A binder for this site on the DUF7674 domain-containing protein has to cover nonpolar side chains on a helical surface while accommodating the charged residues that lie among them.

Target sequence: MKQFNESLVRKMERLASITISSLQLGKKARTKRCLALADELLSKGNEEMKNAITNVYLYSVSHYLELNRYPISKMLPVTLRNEYVKQINTSGV

Starting 90-residue minibinder: MIKEWKEAIKKITDPKLKKIAKLALKDYIKERKELRELKRELKKELKKNKNDPEKAKKLKEAIRAVQRYLNLVYFHAKHILDILKEAIKN

Modelled complex:
């Protein structure tokens, strides 16, 4: 099993935190940029990047959006949204 | 940090990621400018009101709050830059 890249995991934890903080502060432009960045890296990044975004960033951000009843399907760009749907389908739904 | 950000953008080959990075830098520059202007205005008001203790106290508190938010904006931008640099490596 490939060892987690601790630096990349930490970076995605912070990006998730920045996204959530921006939502709480009403900073729509920053929120949009964070989501777009994660979406493009999930689409075009190497496997380590994709795994960190999927398992760390998306997991944290989607959980926050669900708990706070955000319109998650409208907020997530397409690559993140598709991955979110996959996670729901495999998590025992 | 802006110079480092511009250098990172030059190295991005993915056109969509490059656009995202440019917009994020533009957002940072704009927000930093607005907060620095607000801080400057608050310091000017503090000088005018140094003989009113209650107003001076509130203005000092506002200046500190603006500075905390400037720090937050800086660290958010620095972290995004670190992610862009990581993406460029591969």
């Amino acid at each position: 099993m490939k060892q987690f890249n601790e630096s990349l995991v930490r970076k995605m934890e912070r990006l998730a935190s920045i996204t959530i903080s921006s939502l709480q502060l009403g900073k729509k432009a920053r929120t949009k940029r964070c989501l777009a960045l994660a979406d493009e890296l999930l689409s075009k990044g190497n496997e380590e990047m994709k795994n960190a975004i999927t398992n760390v960033y998306l997991y944290s951000v989607s959980h926050y959006l669900e708990l706070n009843r955000y319109p998650i399907s409208k907020m997530l760009p397409v690559t993140l949204r598709n991955e979110y749907v996959k996670q729901i389908n495999t998590s025992g739904v | 940090m802006i110079k480092e950000w511009k250098e990172a953008i030059k190295k991005i080959t993915d056109p969509k990621l490059k656009k995202i990075a440019k917009l994020a830098l533009k957002d940072y520059i704009k927000e930093r400018k607005e907060l620095r202007e607000l801080k400057r205005e608050l310091k000017k008001e503090l000088k005018k009101n140094k003989n009113d203790p209650e107003k001076a106290k509130k203005l000092k508190e506002a200046i500190r709050a603006v500075q905390r938010y400037l720090n937050l904006v800086y660290f958010h931008a620095k972290h995004i830059l670190d992610i862009l640099k990581e993406a460029i490596k591969n």

All structures and effects described here were computed from models of the interface, not measured. Each round mutated the baseline, the best design up to that point.

## Round 1

The binder mutations were K16R, Y69E and N90Q. Originally, Lys16 formed a salt bridge with target Glu40, while Tyr69 and Asn90 rested against target Lys27 and Asn46.

The predicted effect was positive, and all three were carried forward. Arg16 paired with target Asp39 and Glu40, Glu69 paired with target Lys27, and Gln90 hydrogen-bonded to target Asn46. Any of these polar gains may have helped.

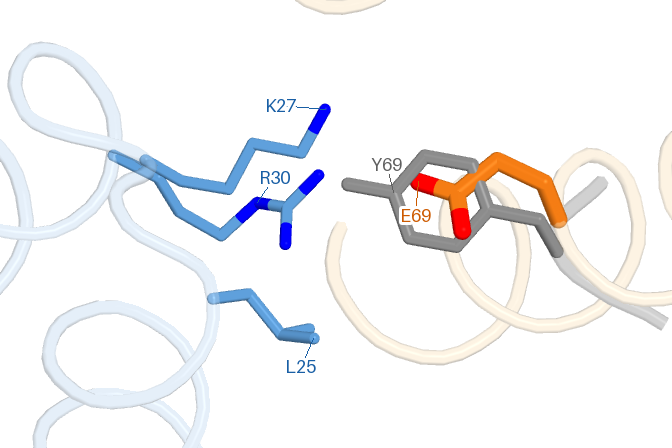
Y69E near target Leu25, Lys27 and Arg30, with the old side chain gray, the new one orange and target residues blue. Each close-up shows one of several predicted models, with close polar atoms joined by dashes; the text follows the consensus of the predictions, so the two can differ.

## Round 2

L23I altered a contact with target Arg33, while E69D and E86D shortened the acids paired with target Lys27 and Lys11.

The variant came out behind in the prediction. Asp86 kept its salt bridge, but Asp69 lost its partner, Ile23 only grazed Arg33, and binder Asp82 stopped pairing with Lys11. Insufficient reach at position 69 plausibly contributed.

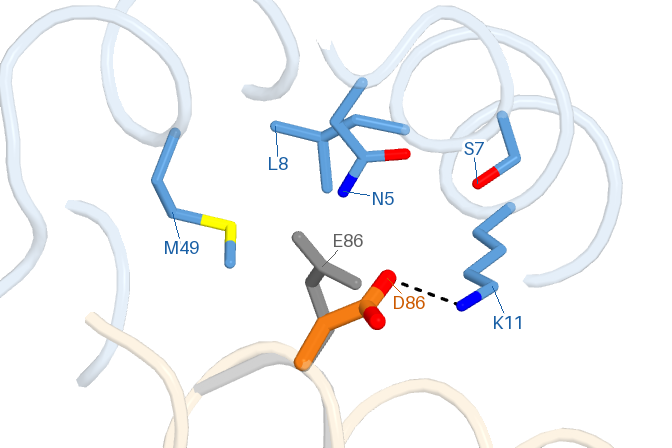
E86D near target Leu8, Lys11 and Met49.

## Round 3

I20L changed a helix 2 residue seated against target Ala36, Leu37 and Glu40, and Q90N shortened the loop residue hydrogen-bonded to target Asn46.

The predicted effect was negative. Leu20 retained only Ala36, Asn90 lost the hydrogen bond, and binder Glu69 and Asp82 lost salt bridges. Side-chain shape and length apparently mattered even with the chemistry conserved.

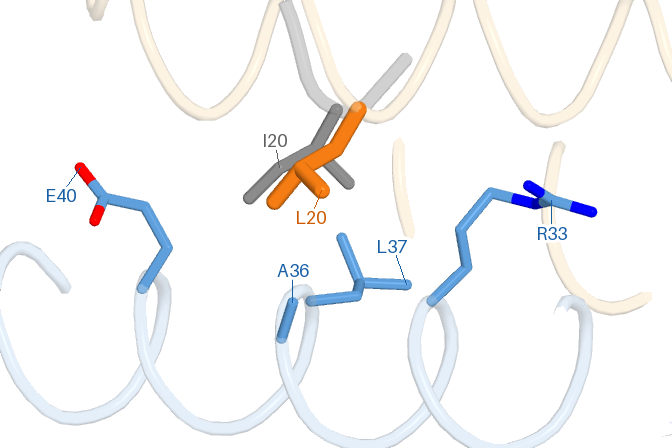
I20L beside target Ala36, Leu37 and Glu40.

## Round 4

D14N neutralized a loop acid close to target Glu40. N51K and A77S changed residues without stable target contacts.

The prediction was essentially unchanged, and the baseline stayed. Asn14 hydrogen-bonded to Glu40 and Ser77 to target Arg30. The contacts did not explain why no benefit followed.

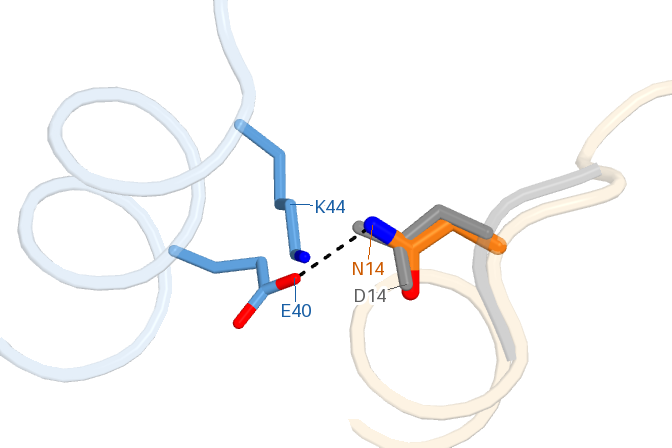
D14N near target Glu40 and Lys44.

## Round 5

I20R placed a charge at the contact with target Ala36, Leu37 and Glu40. D82Y removed an acid paired with target Lys11 and Arg14.

The predicted effect was strongly negative, with no reliable placement of the binder. Arginine may have suited the largely nonpolar patch poorly, although losing the acid could also have contributed.

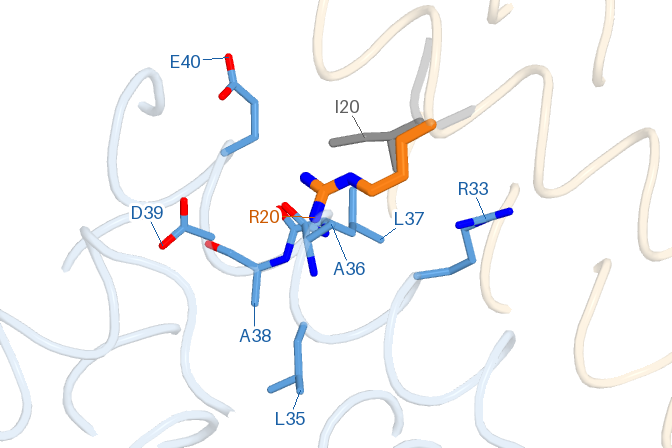
I20R overlaid on the earlier pose, near target Ala36, Leu37 and Glu40.

## Round 6

D14E, L17I and I20S changed three residues touching target Glu40. Leu17 also met target Leu41, and Ile20 covered target Ala36 and Leu37.

This design fell far behind in the prediction. Glu14 reached target Lys44 and Ser20 hydrogen-bonded to Glu40, but Ile17 made only glancing contacts. The new interactions probably could not replace the lost hydrophobic packing.

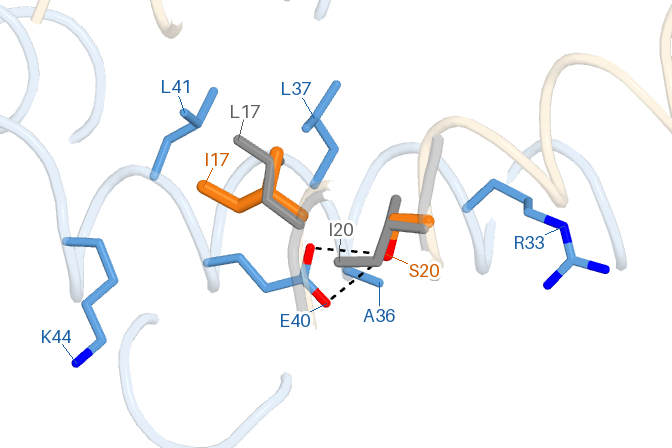
I20S and L17I facing target Ala36, Leu37, Glu40 and Leu41.

## Round 7

R16K reverted the arginine paired with target Asp39 and Glu40. H76V replaced a helix 3 histidine that touched target Ile18 and hydrogen-bonded to target Arg30.

The pair came out ahead in the prediction and entered the baseline. Val76 lay against Ile18 and Arg30, and Lys16 still touched Glu40, although salt bridges from binder positions 16, 82 and 86 disappeared. A compact nonpolar residue may have suited the Ile18 surface better, but valine was not tested alone.

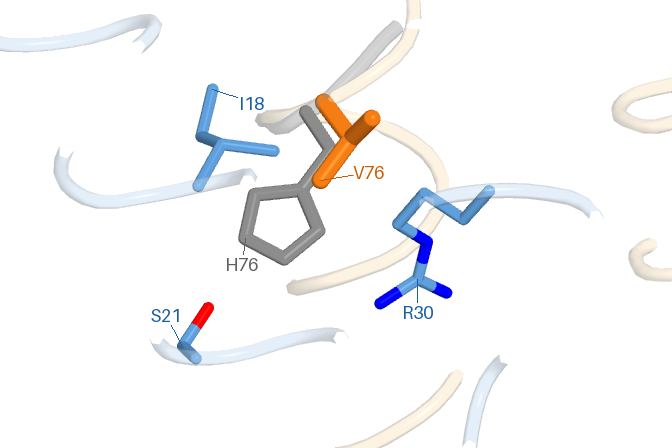
H76V beside target Ile18, Ser21 and Arg30.

## Round 8

K16R changed the lysine resting on target Glu40, and D82E lengthened an acid that skimmed target Lys11.

The predicted effect was neutral, and neither was kept. Arg16 regained its salt bridges, as did binder Glu86, while Glu82 remained peripheral. Such ion pairs may add little where water competes for the charges, which would point to valine as the source of the previous gain.

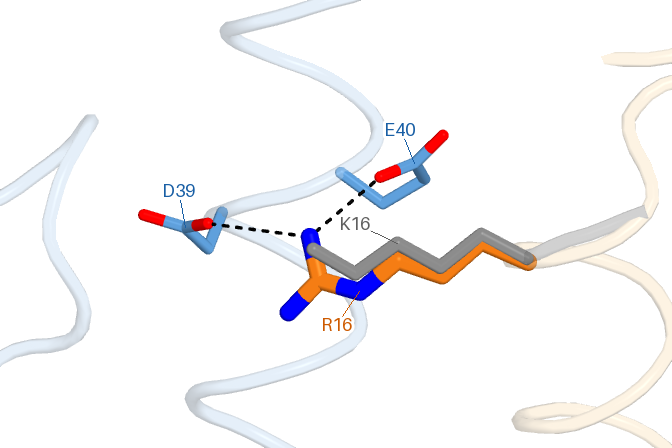
K16R near target Asp39 and Glu40.

## Round 9

D27E, I80R and E86W were combined. Asp27 had paired with target Arg33, Ile80 had brushed target Leu37, and Glu86 had leaned on target Lys11.

A large negative effect was predicted, and the binding arrangement was uncertain. A charge near Leu37 or a bulky ring near Lys11 could have disrupted the fit.

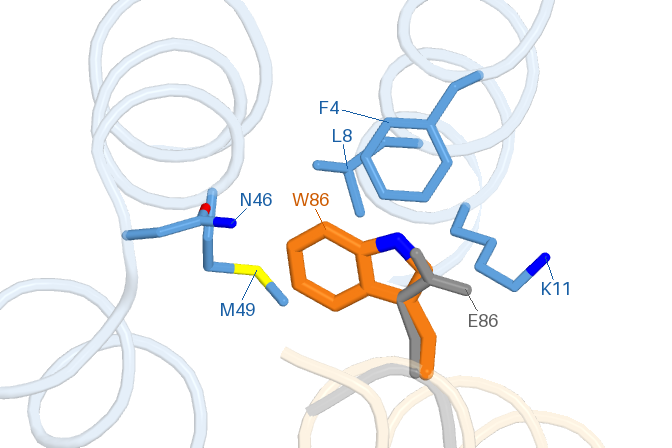
E86W superimposed on the earlier pose, near target Leu8, Lys11 and Met49.

## Round 10

I20G removed the side chain covering target Ala36, Leu37 and Glu40, and E69P removed the acid bridging target Lys27 and Arg30.

The prediction put this variant far behind and yielded no dependable complex. Besides deleting those side-chain contacts, glycine and proline probably destabilized their helices.

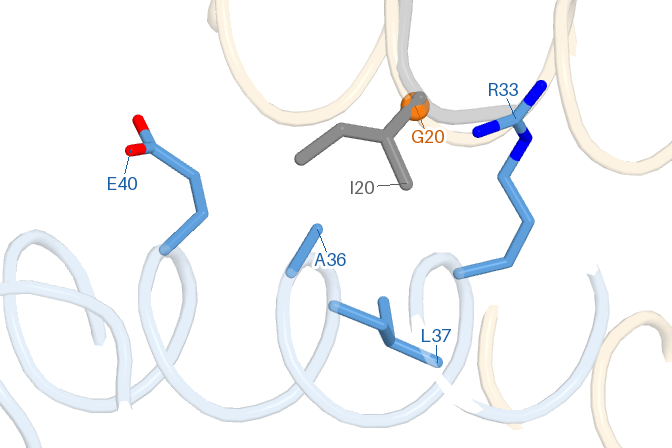
I20G overlaid on the earlier pose, opposite target Ala36, Leu37 and Glu40.

## Round 11

L23V, L72F and L84V replaced three leucines. Leu23 lay against target Arg33, whereas Leu72 only grazed target Leu25 and Arg30, and Leu84 grazed target Leu37.

Together they had a negative predicted effect. Phe72 gained contact with target Ile18, Ser21 and Arg30, but both valines drew back from the target. Their shorter reach or lower helix propensity may have outweighed the added packing.

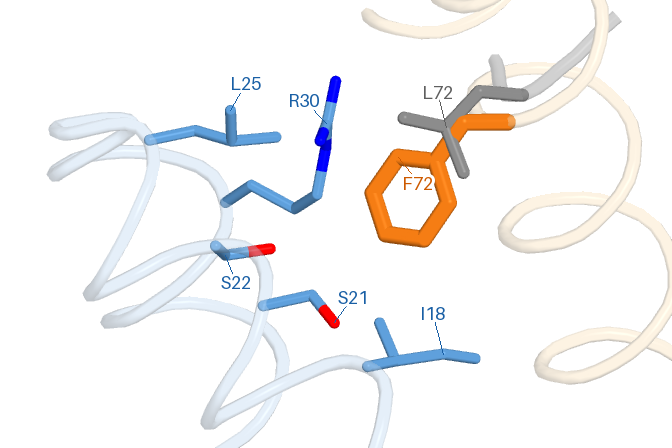
L72F near target Ile18, Ser21 and Arg30.

## Round 12

E31R reversed the charge paired with target Arg30. A87D replaced an alanine lightly touching target Leu41 and Met49.

The variant came out far behind in the prediction, without a well-defined binding mode. Repulsion from Arg30 and an acid beside nonpolar residues were both plausible causes.

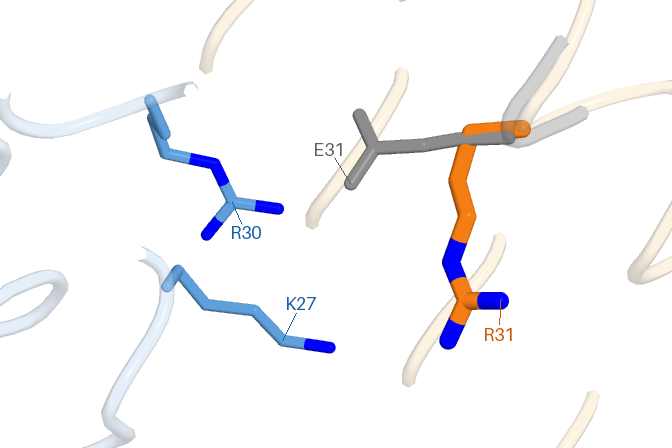
E31R placed on the earlier pose, near target Lys27 and Arg30.

## Round 13

L17M, A24R and E31Y all lay in helix 2. Leu17 had contacted target Glu40 and Leu41, Ala24 had skimmed target Arg33, and Glu31 had paired with target Arg30.

The predicted effect was sharply negative, and the binder's position was unresolved. Adding a cation and removing an acid opposite these arginines probably spoiled the charge match.

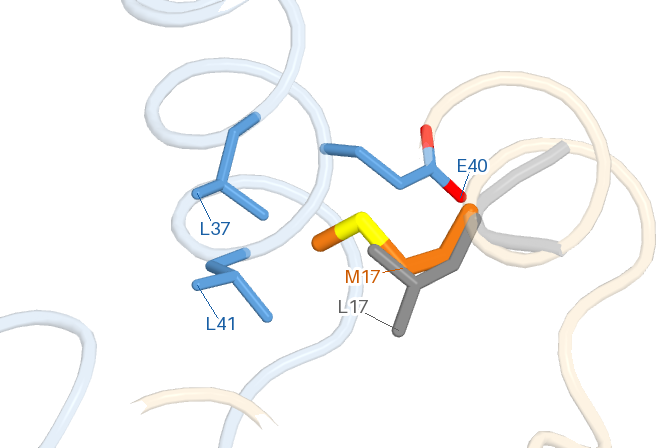
L17M overlaid on the earlier pose, beside target Leu37, Glu40 and Leu41.

## Round 14

K16Y and D27W put aromatic rings in place of the lysine touching target Glu40 and the aspartate paired with target Arg33.

In the prediction, the pair finished far behind, with no trustworthy docked structure. Lost charge complementarity or added bulk may have been responsible.

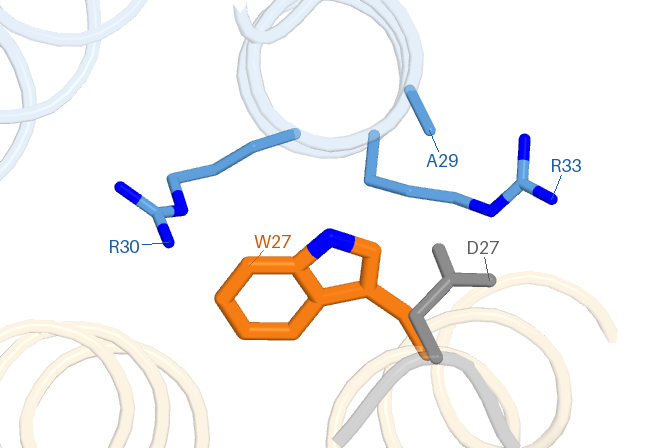
D27W superimposed on the earlier pose, near target Ala29, Arg30 and Arg33.

## Round 15

I83L, E86K and Q90N altered the binder's C-terminal region. Ile83 had contacted target Lys11, Met12, Leu15 and Leu37. Glu86 had touched Lys11, and Gln90 had engaged target Asn46 and Met49.

The predicted effect was negative. Leu83 lost Leu37, Lys86 left Lys11, and Asn90 lost the hydrogen bonds to Asn46. As in round 3, asparagine seemed too short, though its contribution was not isolated.

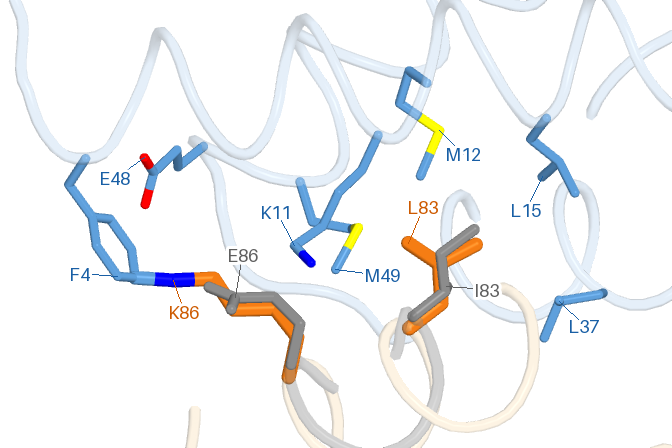
I83L and E86K near target Lys11, Met12, Leu15 and Leu37.

## Round 16

H79E replaced a histidine that hydrogen-bonded to the backbone of target Lys11 and Leu15 and touched target Arg14 and Ile18. D82E extended an acid in marginal contact with Lys11.

The variant came out about level in the prediction and was not adopted. Glu82 stayed marginal, while Glu79 retained Ile18 and formed a salt bridge with Arg14, perhaps offsetting the lost hydrogen bonds.

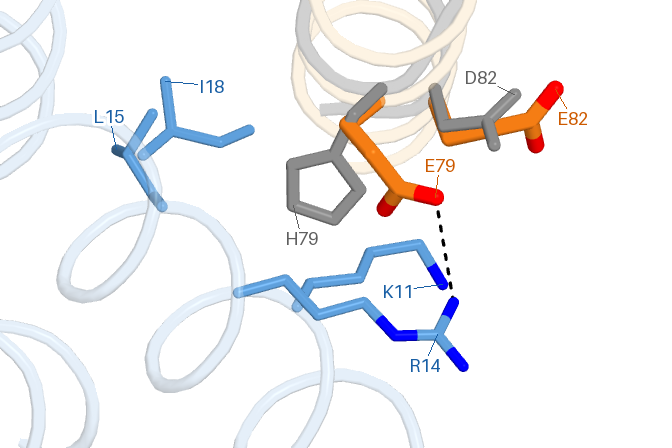
H79E and D82E facing target Lys11, Arg14, Leu15 and Ile18.

## Round 17

D14E lengthened the acid beside target Glu40, I83F enlarged the residue nestled among target Lys11, Met12, Leu15 and Leu37, and E86D shortened the acid touching Lys11.

The predicted effect was strongly negative, leaving no credible interface to inspect. Phenylalanine may have been too large for the hydrophobic patch.

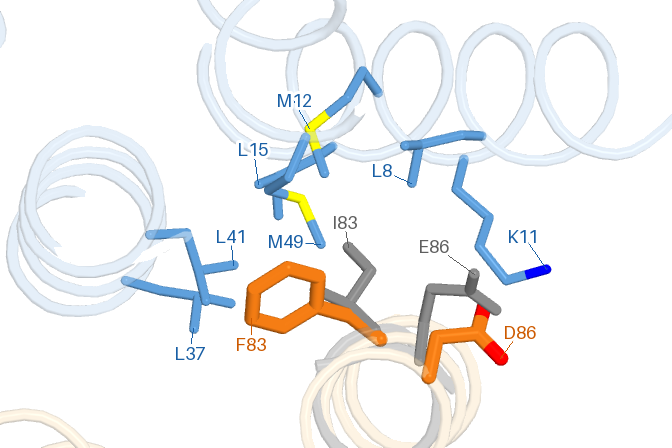
I83F and E86D overlaid on the earlier pose, near target Lys11, Met12, Leu15 and Leu37.

## Final design and site preferences

The best design came from round 7. It carried Y69E, H76V and N90Q and came out ahead of the start in the prediction, with a confidently modelled interface.

Final sequence: MIKEWKEAIKKITDPKLKKIAKLALKDYIKERKELRELKRELKKELKKNKNDPEKAKKLKEAIRAVQRELNLVYFVAKHILDILKEAIKQ

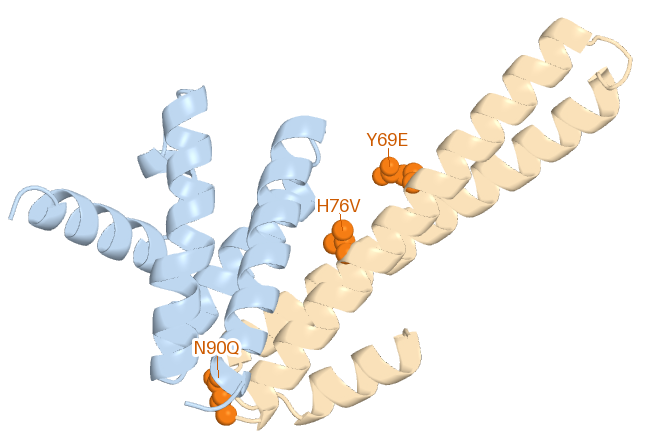
The final complex, with the target pale blue, the binder pale orange and side chains differing from the start as orange spheres.

The predictions favored closely fitting aliphatic residues on two binder helices. Leu17 and Ile20 covered the patch around target Ala36, Leu37 and Leu41, and Leu23 lay along target Arg33. Val76 met target Ile18, and Ile83 met target Met12, Leu15 and Leu37.

Around these, they favored acids at binder positions 27, 31 and 69, facing target Arg33, Arg30 and Lys27, with glutamate's reach at 69. Glutamine at 90 supplied hydrogen bonds to target Asn46. Position 16 tolerated lysine or arginine, and 79 histidine or glutamate, while extra polar contacts did not reliably help.

Although mutations were always tested in groups, the predictions argued against reshaping or removing the aliphatic contacts, placing charges against nonpolar patches, replacing the interface acids with cations or aromatics, and putting glycine or proline into the helices.